Side-chain substitutions in a minibinder against an SCP2 domain-containing protein

The target was an SCP2 domain-containing protein from Alphaproteobacteria.

Target sequence: MTAARHAYASPGWCDAMRAILTALVDRHRHDFPDADFRMCEVVTAVPPDGGTVVLAARITGESVEFFDTEIDADVVVRGDHDAMLPAARLNRRRATPEENAAQAVHAMAMAKAGRVSMQGDMGKAPKPLLRVLAEMHDQLADITL

Starting binder sequence: FESVFLFMKLTVKKEAYNKVFKAYEEFLRLKKEYGKEAADELMPQFAKKAFEILENYIDKEQAKLLVVNMYLDDVYDEEKEN

Predicted complex (target, then binder):
């Protein structure tokens, strides 16, 4: 069976994100038994309707829980669909340092334009959980249109 | 940390680059001295220092995103060591 590809922030993409993160947490949660980390991504201007998609999760050493609305989170990332898409498509492990630097240049431009923002502190996640989040990102990037 | 420092070399003032790189060298020295178990505590300290330096030179929102890239590079560099 071939992995389906999905438009960024579409219902199918959101289902894939939840499945990937659940599987990664289930496999690795013994590495972060004391974790209680909340994260939220808010994507605006999502095609075709221009609507807003909220992707929120609470990750603990026992499970992951998902929410369809904004939560009080340790990290909140906000941006419009088109501003966030290049980062969402880029598998960082397979990219060259130059490609990752170029994406960082793009992300900084979007932040300066007010099109992307971040609140909070990634340092609240223990390092084993950061590894899970990095892996989730790369798996999602591989299936993101 | 190669992509983050490549980015900074291209986009921030040399003074900012040098200050962050100096903080990074100290992080590496402490990591070597105290080992992997201390490294998880040392990374947030470096990230905080880097942010404090950078916010004097670039927008706060830009600095926040660059620090996220530092956390990611730390993870990826560690994977390459194993």
């Amino acid at each position: 069976m071939t992995a389906a590809r999905h438009a960024y922030a579409s219902p199918g993409w959101c289902d894939a994100m939840r499945a990937i993160l659940t599987a990664l947490v289930d496999r690795h949660r013994h590495d972060f038994p004391d974790a209680d980390f909340r994260m939220c991504e808010v994507v605006t201007a999502v095609p075709p309707d221009g609507g807003t998609v909220v992707l929120a999760a609470r990750i603990t050493g026992e499970s992951v829980e998902f929410f369809d609305t904004e939560i009080d989170a340790d990290v909140v990332v906000r941006g419009d669909h088109d501003a966030m898409l290049p980062a969402a498509r880029l598998n960082r492990r397979r990219a060259t340092p130059e490609e990752n630097a170029a994406q960082a240049v793009h992300a900084m431009a979007m932040a300066k334009a007010g099109r992307v923002s971040m609140q909070g502190d990634m340092g609240k996640a223990p390092k084993p959980l950061l590894r899970v989040l990095a892996e989730m990102h790369d798996q999602l990037a591989d299936i993101t249109l | 940390f190669e992509s983050v420092f490549l980015f900074m070399k291209l986009t921030v003032k040399k003074e900012a680059y040098n200050k962050v790189f100096k903080a990074y060298e100290e992080f590496l020295r402490l990591k070597k001295e105290y080992g992997k178990e201390a490294a998880d505590e040392l990374m947030p300290q470096f990230a905080k220092k880097a942010f404090e330096i950078l916010e004097n030179y670039i927008d706060k929102e830009q600095a926040k995103l660059l620090v996220v890239n530092m956390y990611l590079d730390d993870v990826y560099d560690e994977e390459k060591e194993n």

The structures and binding effects described here, however plausible, were computed rather than measured.

The first step combined D40Q, Q62I, Y71Q and Y76N, and the bottom line was far poorer predicted binding than for the reference, meaning the best design so far, here the starting one. Binder position 40 lost its salt bridge to target Lys127. On the binder's fourth helix, Gln71 only grazed target Met122, Gly123 and Leu130, Asn76 lost the hydrogen bond to target Asp138, and Ile62 lost the one to the backbone of target Met108. Any of these losses could have contributed.

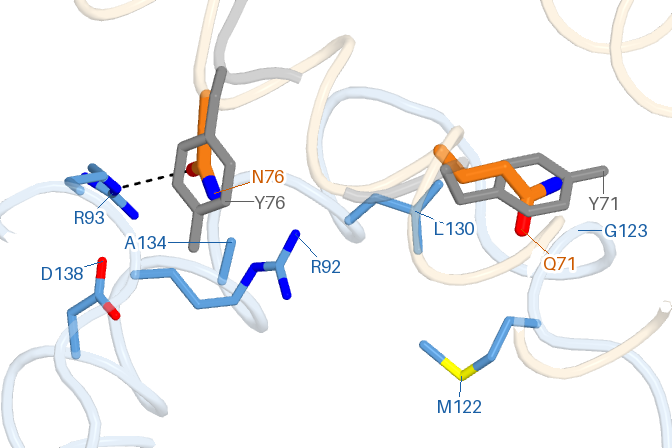
Y76N and Y71Q near target Arg93, Met122, Leu130 and Asp138, with old side chains in gray, new ones in orange and target residues in blue. The close-ups each come from a single predicted structure, whose polar contacts are dashed; the text follows the consensus of the predictions, so the two can differ.

L65V with L72W: predicted binding improved over the reference, and both mutations were kept. On the fourth helix, Leu72 had rested against target Arg92 alone, whereas Trp72 also reached Met122, Leu133 and Ala134. Binder Val65 kept target Met108 and added Ala107. The broad indole ring plausibly covered more nonpolar surface, although neither mutation was tested alone. The gain came despite the loss of binder Gln62's hydrogen bond to the target backbone.

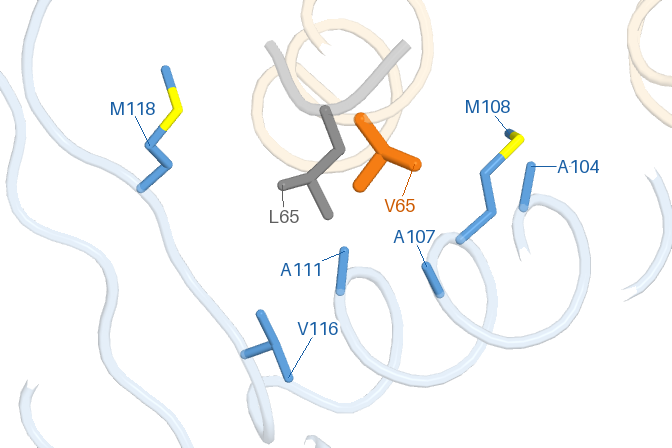
L65V among target Ala107, Met108, Ala111 and Met118.

When introduced into this binder, E78Q and E79S were predicted to impair binding severely. At the end of the fourth helix, Glu78 had formed salt bridges with target Lys127 and Arg131, and Glu79 with target Arg93. The variant could not be placed reliably on the target, but the outcome suggested that this basic patch favored acidic partners.

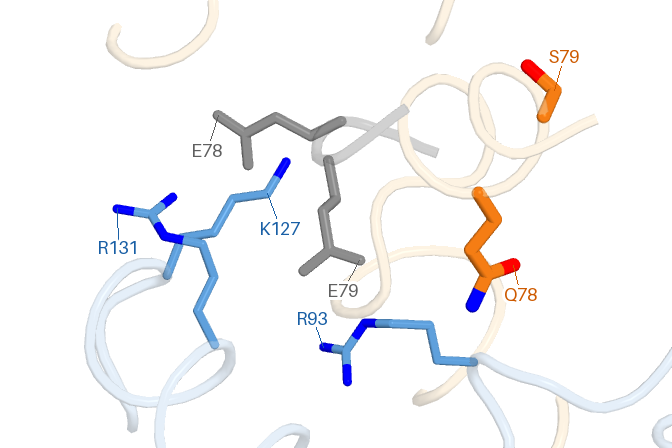
E78Q and E79S, laid onto the earlier design's pose, beside target Arg93, Lys127 and Arg131.

Introducing L6F, F7Y, P44R and L66V raised the predicted affinity, and all four passed into the reference. On the first helix, Phe6 lay against target Glu98 and Ala101, where leucine had met Pro97 and Glu98, and Tyr7 kept the old phenylalanine's contacts except target Val105. Binder Arg44 settled against target Gly123, and binder Val66 gained contact with target Met108. No single mutation could be credited.

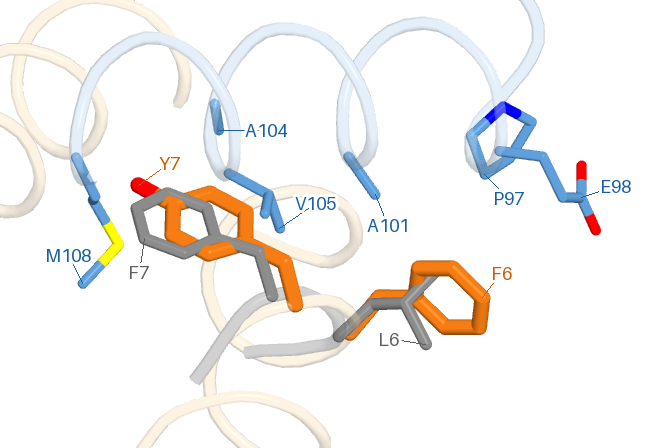
F7Y and L6F facing target Pro97, Glu98, Ala101, Val105 and Met108.

For D74W with V75Y, the bottom line was much poorer predicted binding. Binder Trp74 still touched target Lys127 but could not replace the aspartate's salt bridge. Next to it, Tyr75 kept target Arg131 and exchanged Leu130 for Ala134. The lost charge, the added bulk or both may have been responsible.

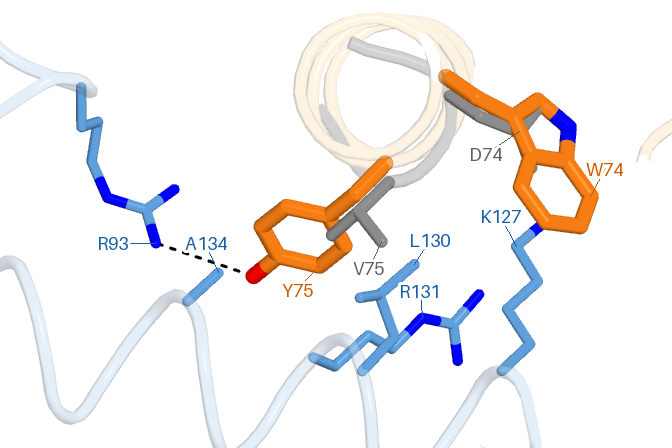
V75Y and D74W beside target Lys127, Leu130, Arg131 and Ala134.

Y71R with D74E: predicted binding deteriorated sharply against the reference, and no dependable bound arrangement emerged. Binder Tyr71 had lain on target Met122 and Gly123, while Asp74 had paired with target Lys127. Since glutamate preserved the negative charge, the likelier cause was a cation replacing an aromatic ring near a basic patch, though this remained an inference.

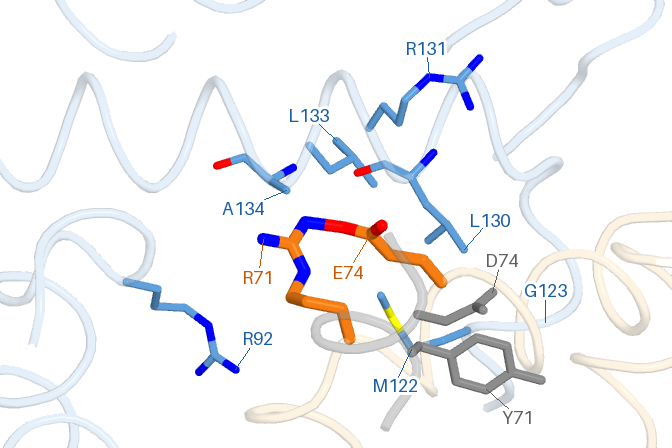
Y71R and D74E, superimposed on the earlier design's pose, near target Arg92, Met122, Gly123 and Arg131.

When introduced alone, R44N had essentially no effect on predicted binding and was not retained. From the third helix, asparagine touched target Gly123 as arginine had, and added a hydrogen bond to its backbone. Such a bond may do little more than replace one made with water.

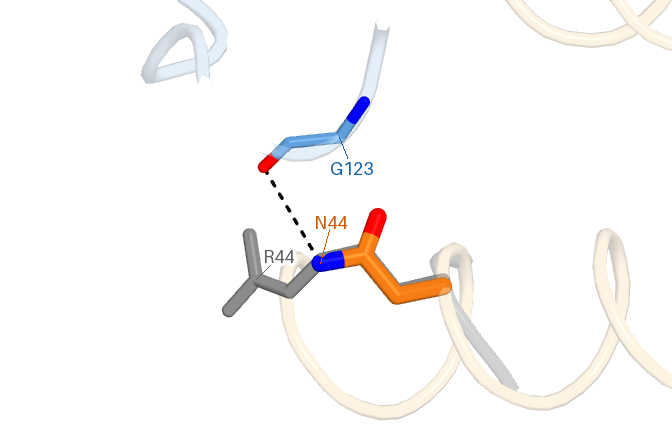
R44N next to target Gly123.

Introducing E2K left the predicted affinity about the same, and Glu2 stayed. Near the binder's amino terminus, the glutamate had only brushed target Pro97, and lysine found no lasting partner. The position seemed too peripheral for its charge to matter.

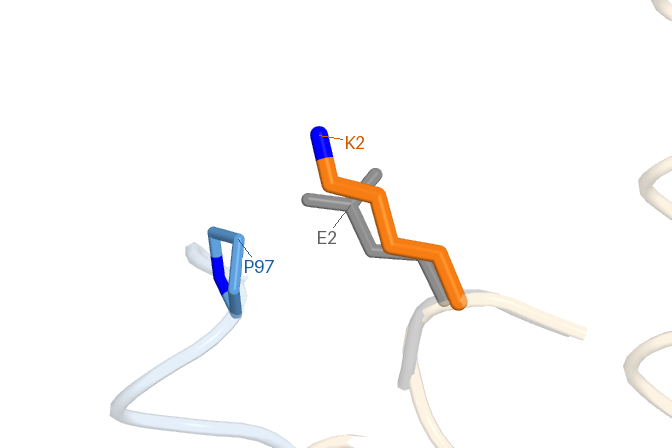
E2K near target Pro97.

The bottom line on Q62D was far poorer predicted binding. Binder Gln62 had lain against target Met108 and Lys112 and hydrogen-bonded to the Met108 backbone. Aspartate, shorter and unable to donate that bond, formed a salt bridge with Lys112 instead, while binder Thr11 lost target Met108 and binder Glu61 lost target Ala111 and Ser117. Because the same hydrogen bond had vanished in the favorable second step, disturbed packing or the cost of stripping water from a carboxylate probably contributed.

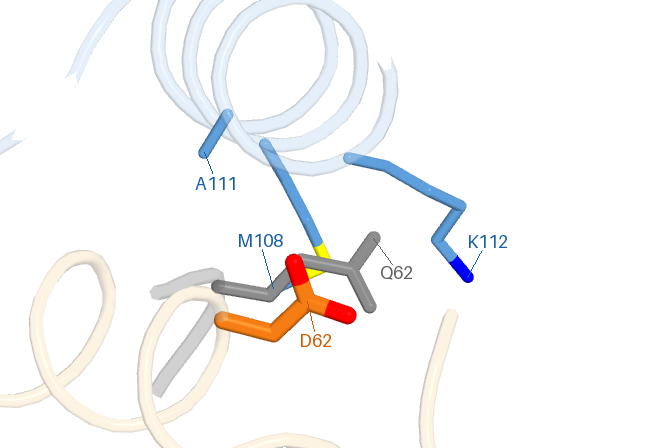
Q62D beside target Met108, Ala111 and Lys112.

S3H with Y71S: predicted binding fell far below that of the reference, and the variant's placement was uncertain. Binder Ser3 had scarcely reached target Asn100, whereas Tyr71 had covered target Met122 and Gly123. Removing the ring was a plausible cause, but an ill-fitting histidine could not be excluded.

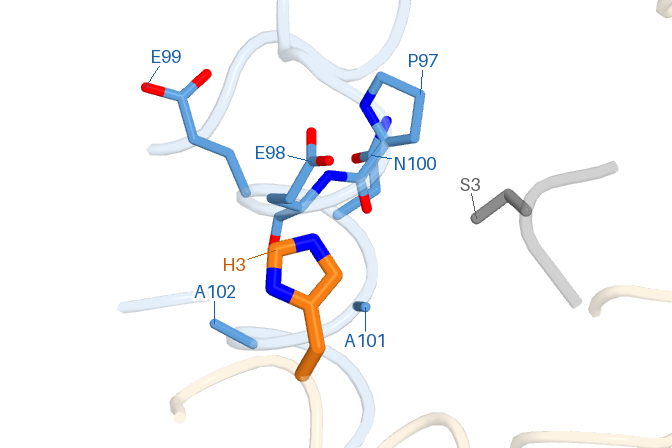
S3H, laid onto the earlier design's pose, near target Pro97, Asn100 and Ala101.

When placed in the binder, S3I made no appreciable difference to predicted binding. Isoleucine rested on target Pro97 and Asn100, where serine had made only glancing contact with the latter. Extra packing at this end of the first helix apparently added little, and serine remained.

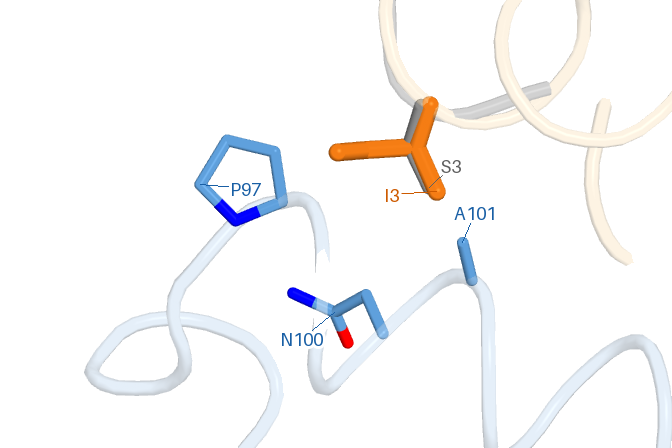
S3I beside target Pro97, Asn100 and Ala101.

Introducing R44K and Q62L lowered the predicted affinity. Binder Lys44 stayed on target Gly123 and bonded to its backbone, much as the harmless asparagine had. Binder Leu62 gave up the glutamine's hydrogen bond and its contacts with target Met108 and Lys112, touching Ala111 instead. That pointed to position 62, without isolating it.

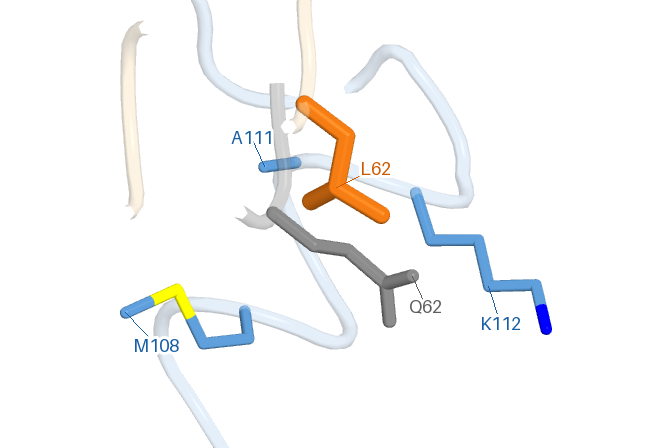
Q62L near target Met108, Ala111 and Lys112.

For I58V, D73L, V75A and E78D together, the result was poorer predicted binding. Binder Asp78 kept the salt bridge to target Lys127 but no longer paired with Arg131, and Ala75 offered less nonpolar surface than valine to target Leu130 and Arg131. Neither Val58, in a binder loop, nor Leu73 held a steady contact, so the shortening at positions 75 and 78 seemed the likelier explanation.

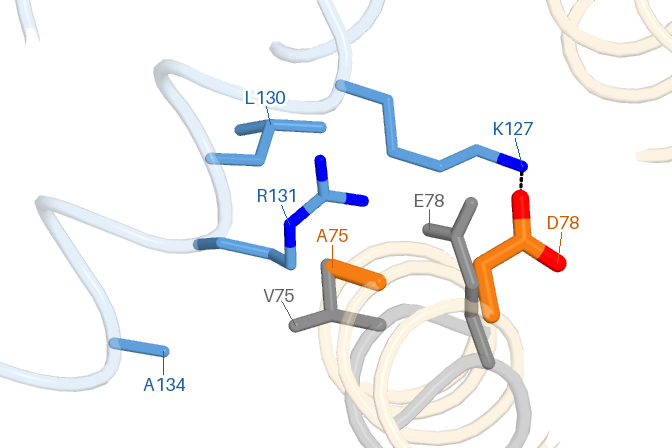
V75A and E78D facing target Lys127, Leu130 and Arg131.

Y7A: predicted binding improved over the reference, and the mutation was carried forward. Binder Tyr7 had touched target Ala101, Ala104 and Met108, while alanine kept only Ala101. However, binder Glu2 and Ser3 now met target Pro97, with Ser3 hydrogen-bonding to its backbone. Removing the ring may have let the first helix seat itself better.

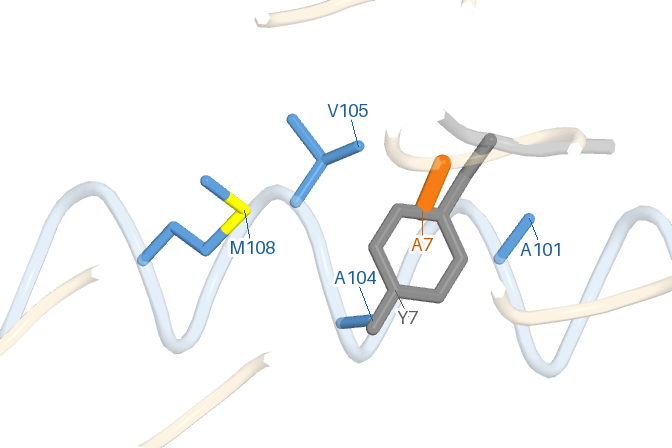
Y7A opposite target Ala101, Ala104, Val105 and Met108.

When introduced into this new reference, S3A and Q62D greatly impaired predicted binding. Binder Ala3 lost both packing and hydrogen bond at target Pro97, retaining Asn100. Binder Asp62 left target Met108 and bonded to the backbone of Lys112. Having been so damaging alone, Q62D probably accounted for much of the decline.

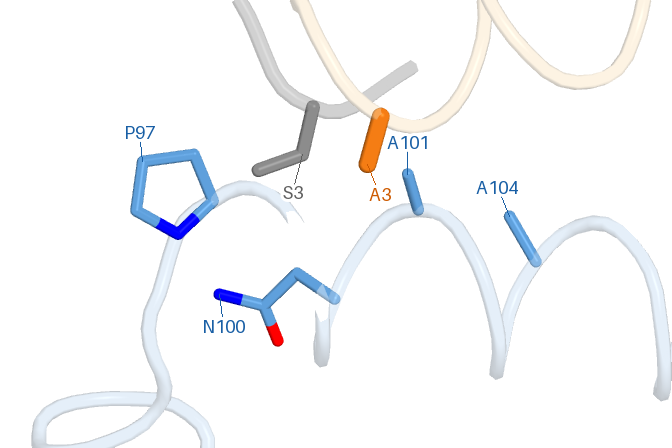
S3A near target Pro97, Asn100, Ala101 and Ala104.

Introducing S3Y lowered the predicted affinity. Tyrosine still lay on target Pro97 and Asn100 but lacked the serine's hydrogen bond. Farther away, binder Tyr71 lost target Leu130, and binder Tyr76 lost its hydrogen bonds to target Ala134 and Asp138. A bulky ring on the first helix may thus have shifted the fourth as well.

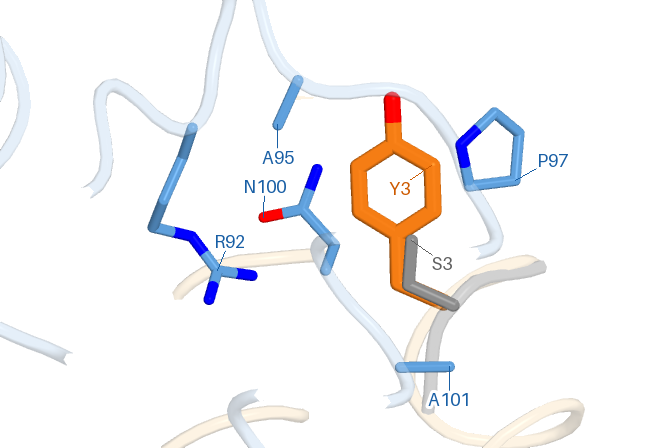
S3Y among target Arg92, Pro97, Asn100 and Ala101.

The bottom line on Y76Q was that predicted binding was little affected, and the reference stood. Binder Tyr76 had touched target Arg92, Arg93 and Ala134 and hydrogen-bonded to Asp138 and the Ala134 backbone. Glutamine merely rested on Arg92. The contacts did not explain why so much could be given up at so little cost.

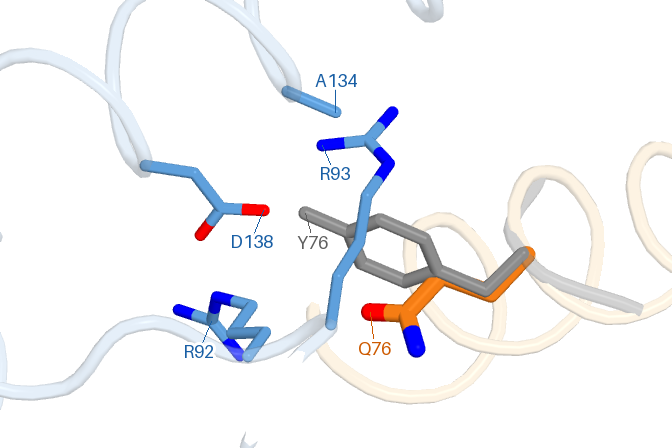
Y76Q beside target Arg92, Arg93, Ala134 and Asp138.

S3A, F6L, I58V and D59L: predicted binding held steady against the reference, and none was adopted. Binder Ala3 lost the hydrogen bond to target Pro97 but kept its packing, and Leu6 reached target Pro97 and Ala101 as well as Glu98. In the binder's loop, Val58 lost a faint contact with target Met108, while Leu59 settled on target Lys112. The serine's bond was evidently either dispensable or offset by the new packing.

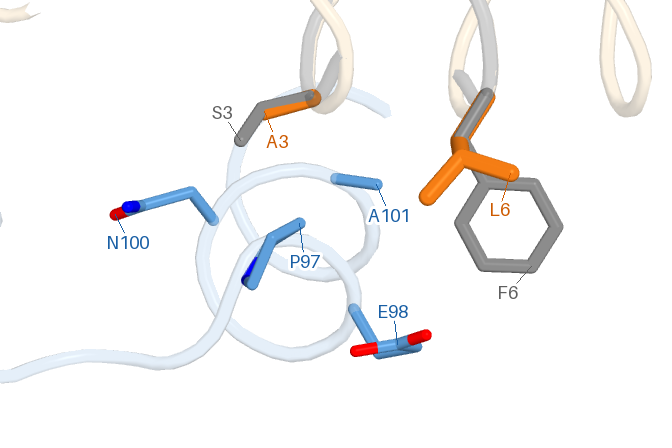
S3A and F6L facing target Pro97, Glu98, Asn100 and Ala101.

When introduced into the binder, E79D had no appreciable effect on predicted binding and was not kept. Aspartate preserved the glutamate's salt bridge to target Arg93 and also paired with Arg131. Either acid appeared to serve at this position.

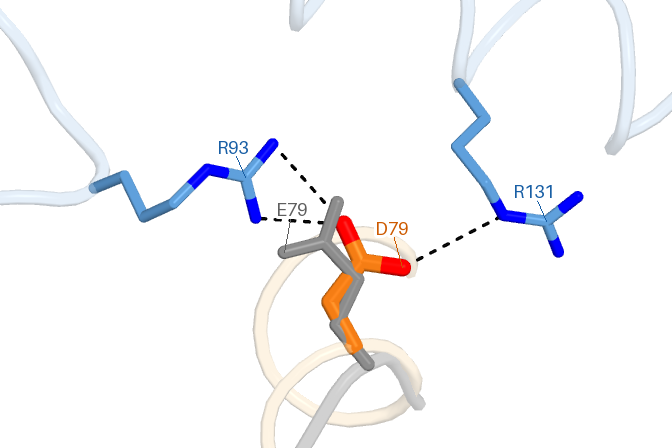
E79D with target Arg93 and Arg131.

The best design overall was the one reached with Y7A. It differed from the start by L6F, F7A, P44R, L65V, L66V and L72W, had a confidently modelled interface, and was predicted to bind far better.

Final binder sequence: FESVFFAMKLTVKKEAYNKVFKAYEEFLRLKKEYGKEAADELMRQFAKKAFEILENYIDKEQAKVVVVNMYWDDVYDEEKEN

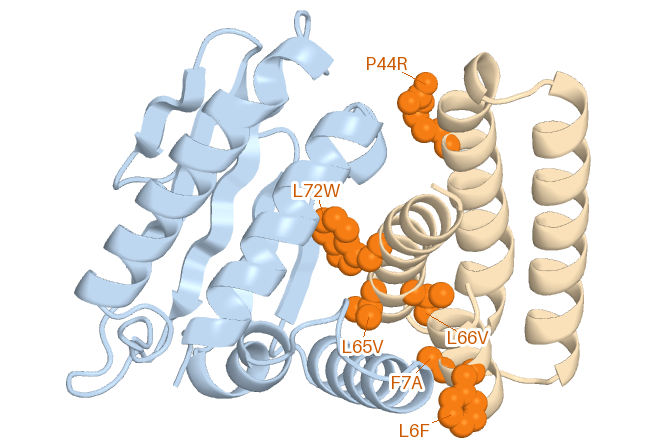
The whole final complex, with the target in pale blue, the binder in pale orange and the side chains that differ from the start as orange spheres.

Taken together, the predictions favored an interface carried by the binder's fourth helix. The clearest single preference was for glutamine at 62, against target Met108, where aspartate was very costly and aliphatic residues appeared only in poorer variants. Evidence from combined mutations favored tyrosine at 71 and tryptophan at 72 over the nonpolar surface around target Met122, Leu130 and Leu133, with valines at binder positions 65, 66 and 75. It also favored acids at 74, 78 and 79 facing target Lys127, Arg131 and Arg93, probably with the reach of glutamate at 78.

On the first helix, the predictions preferred alanine to tyrosine at 7 and disfavored tyrosine at 3, while binder positions 2, 44 and 76 tolerated the single substitutions tried. The changes to avoid, by these predictions, were replacing Gln62 or Tyr71, neutralizing the acidic end of the fourth helix, and crowding positions 3 and 7 with tyrosine rings.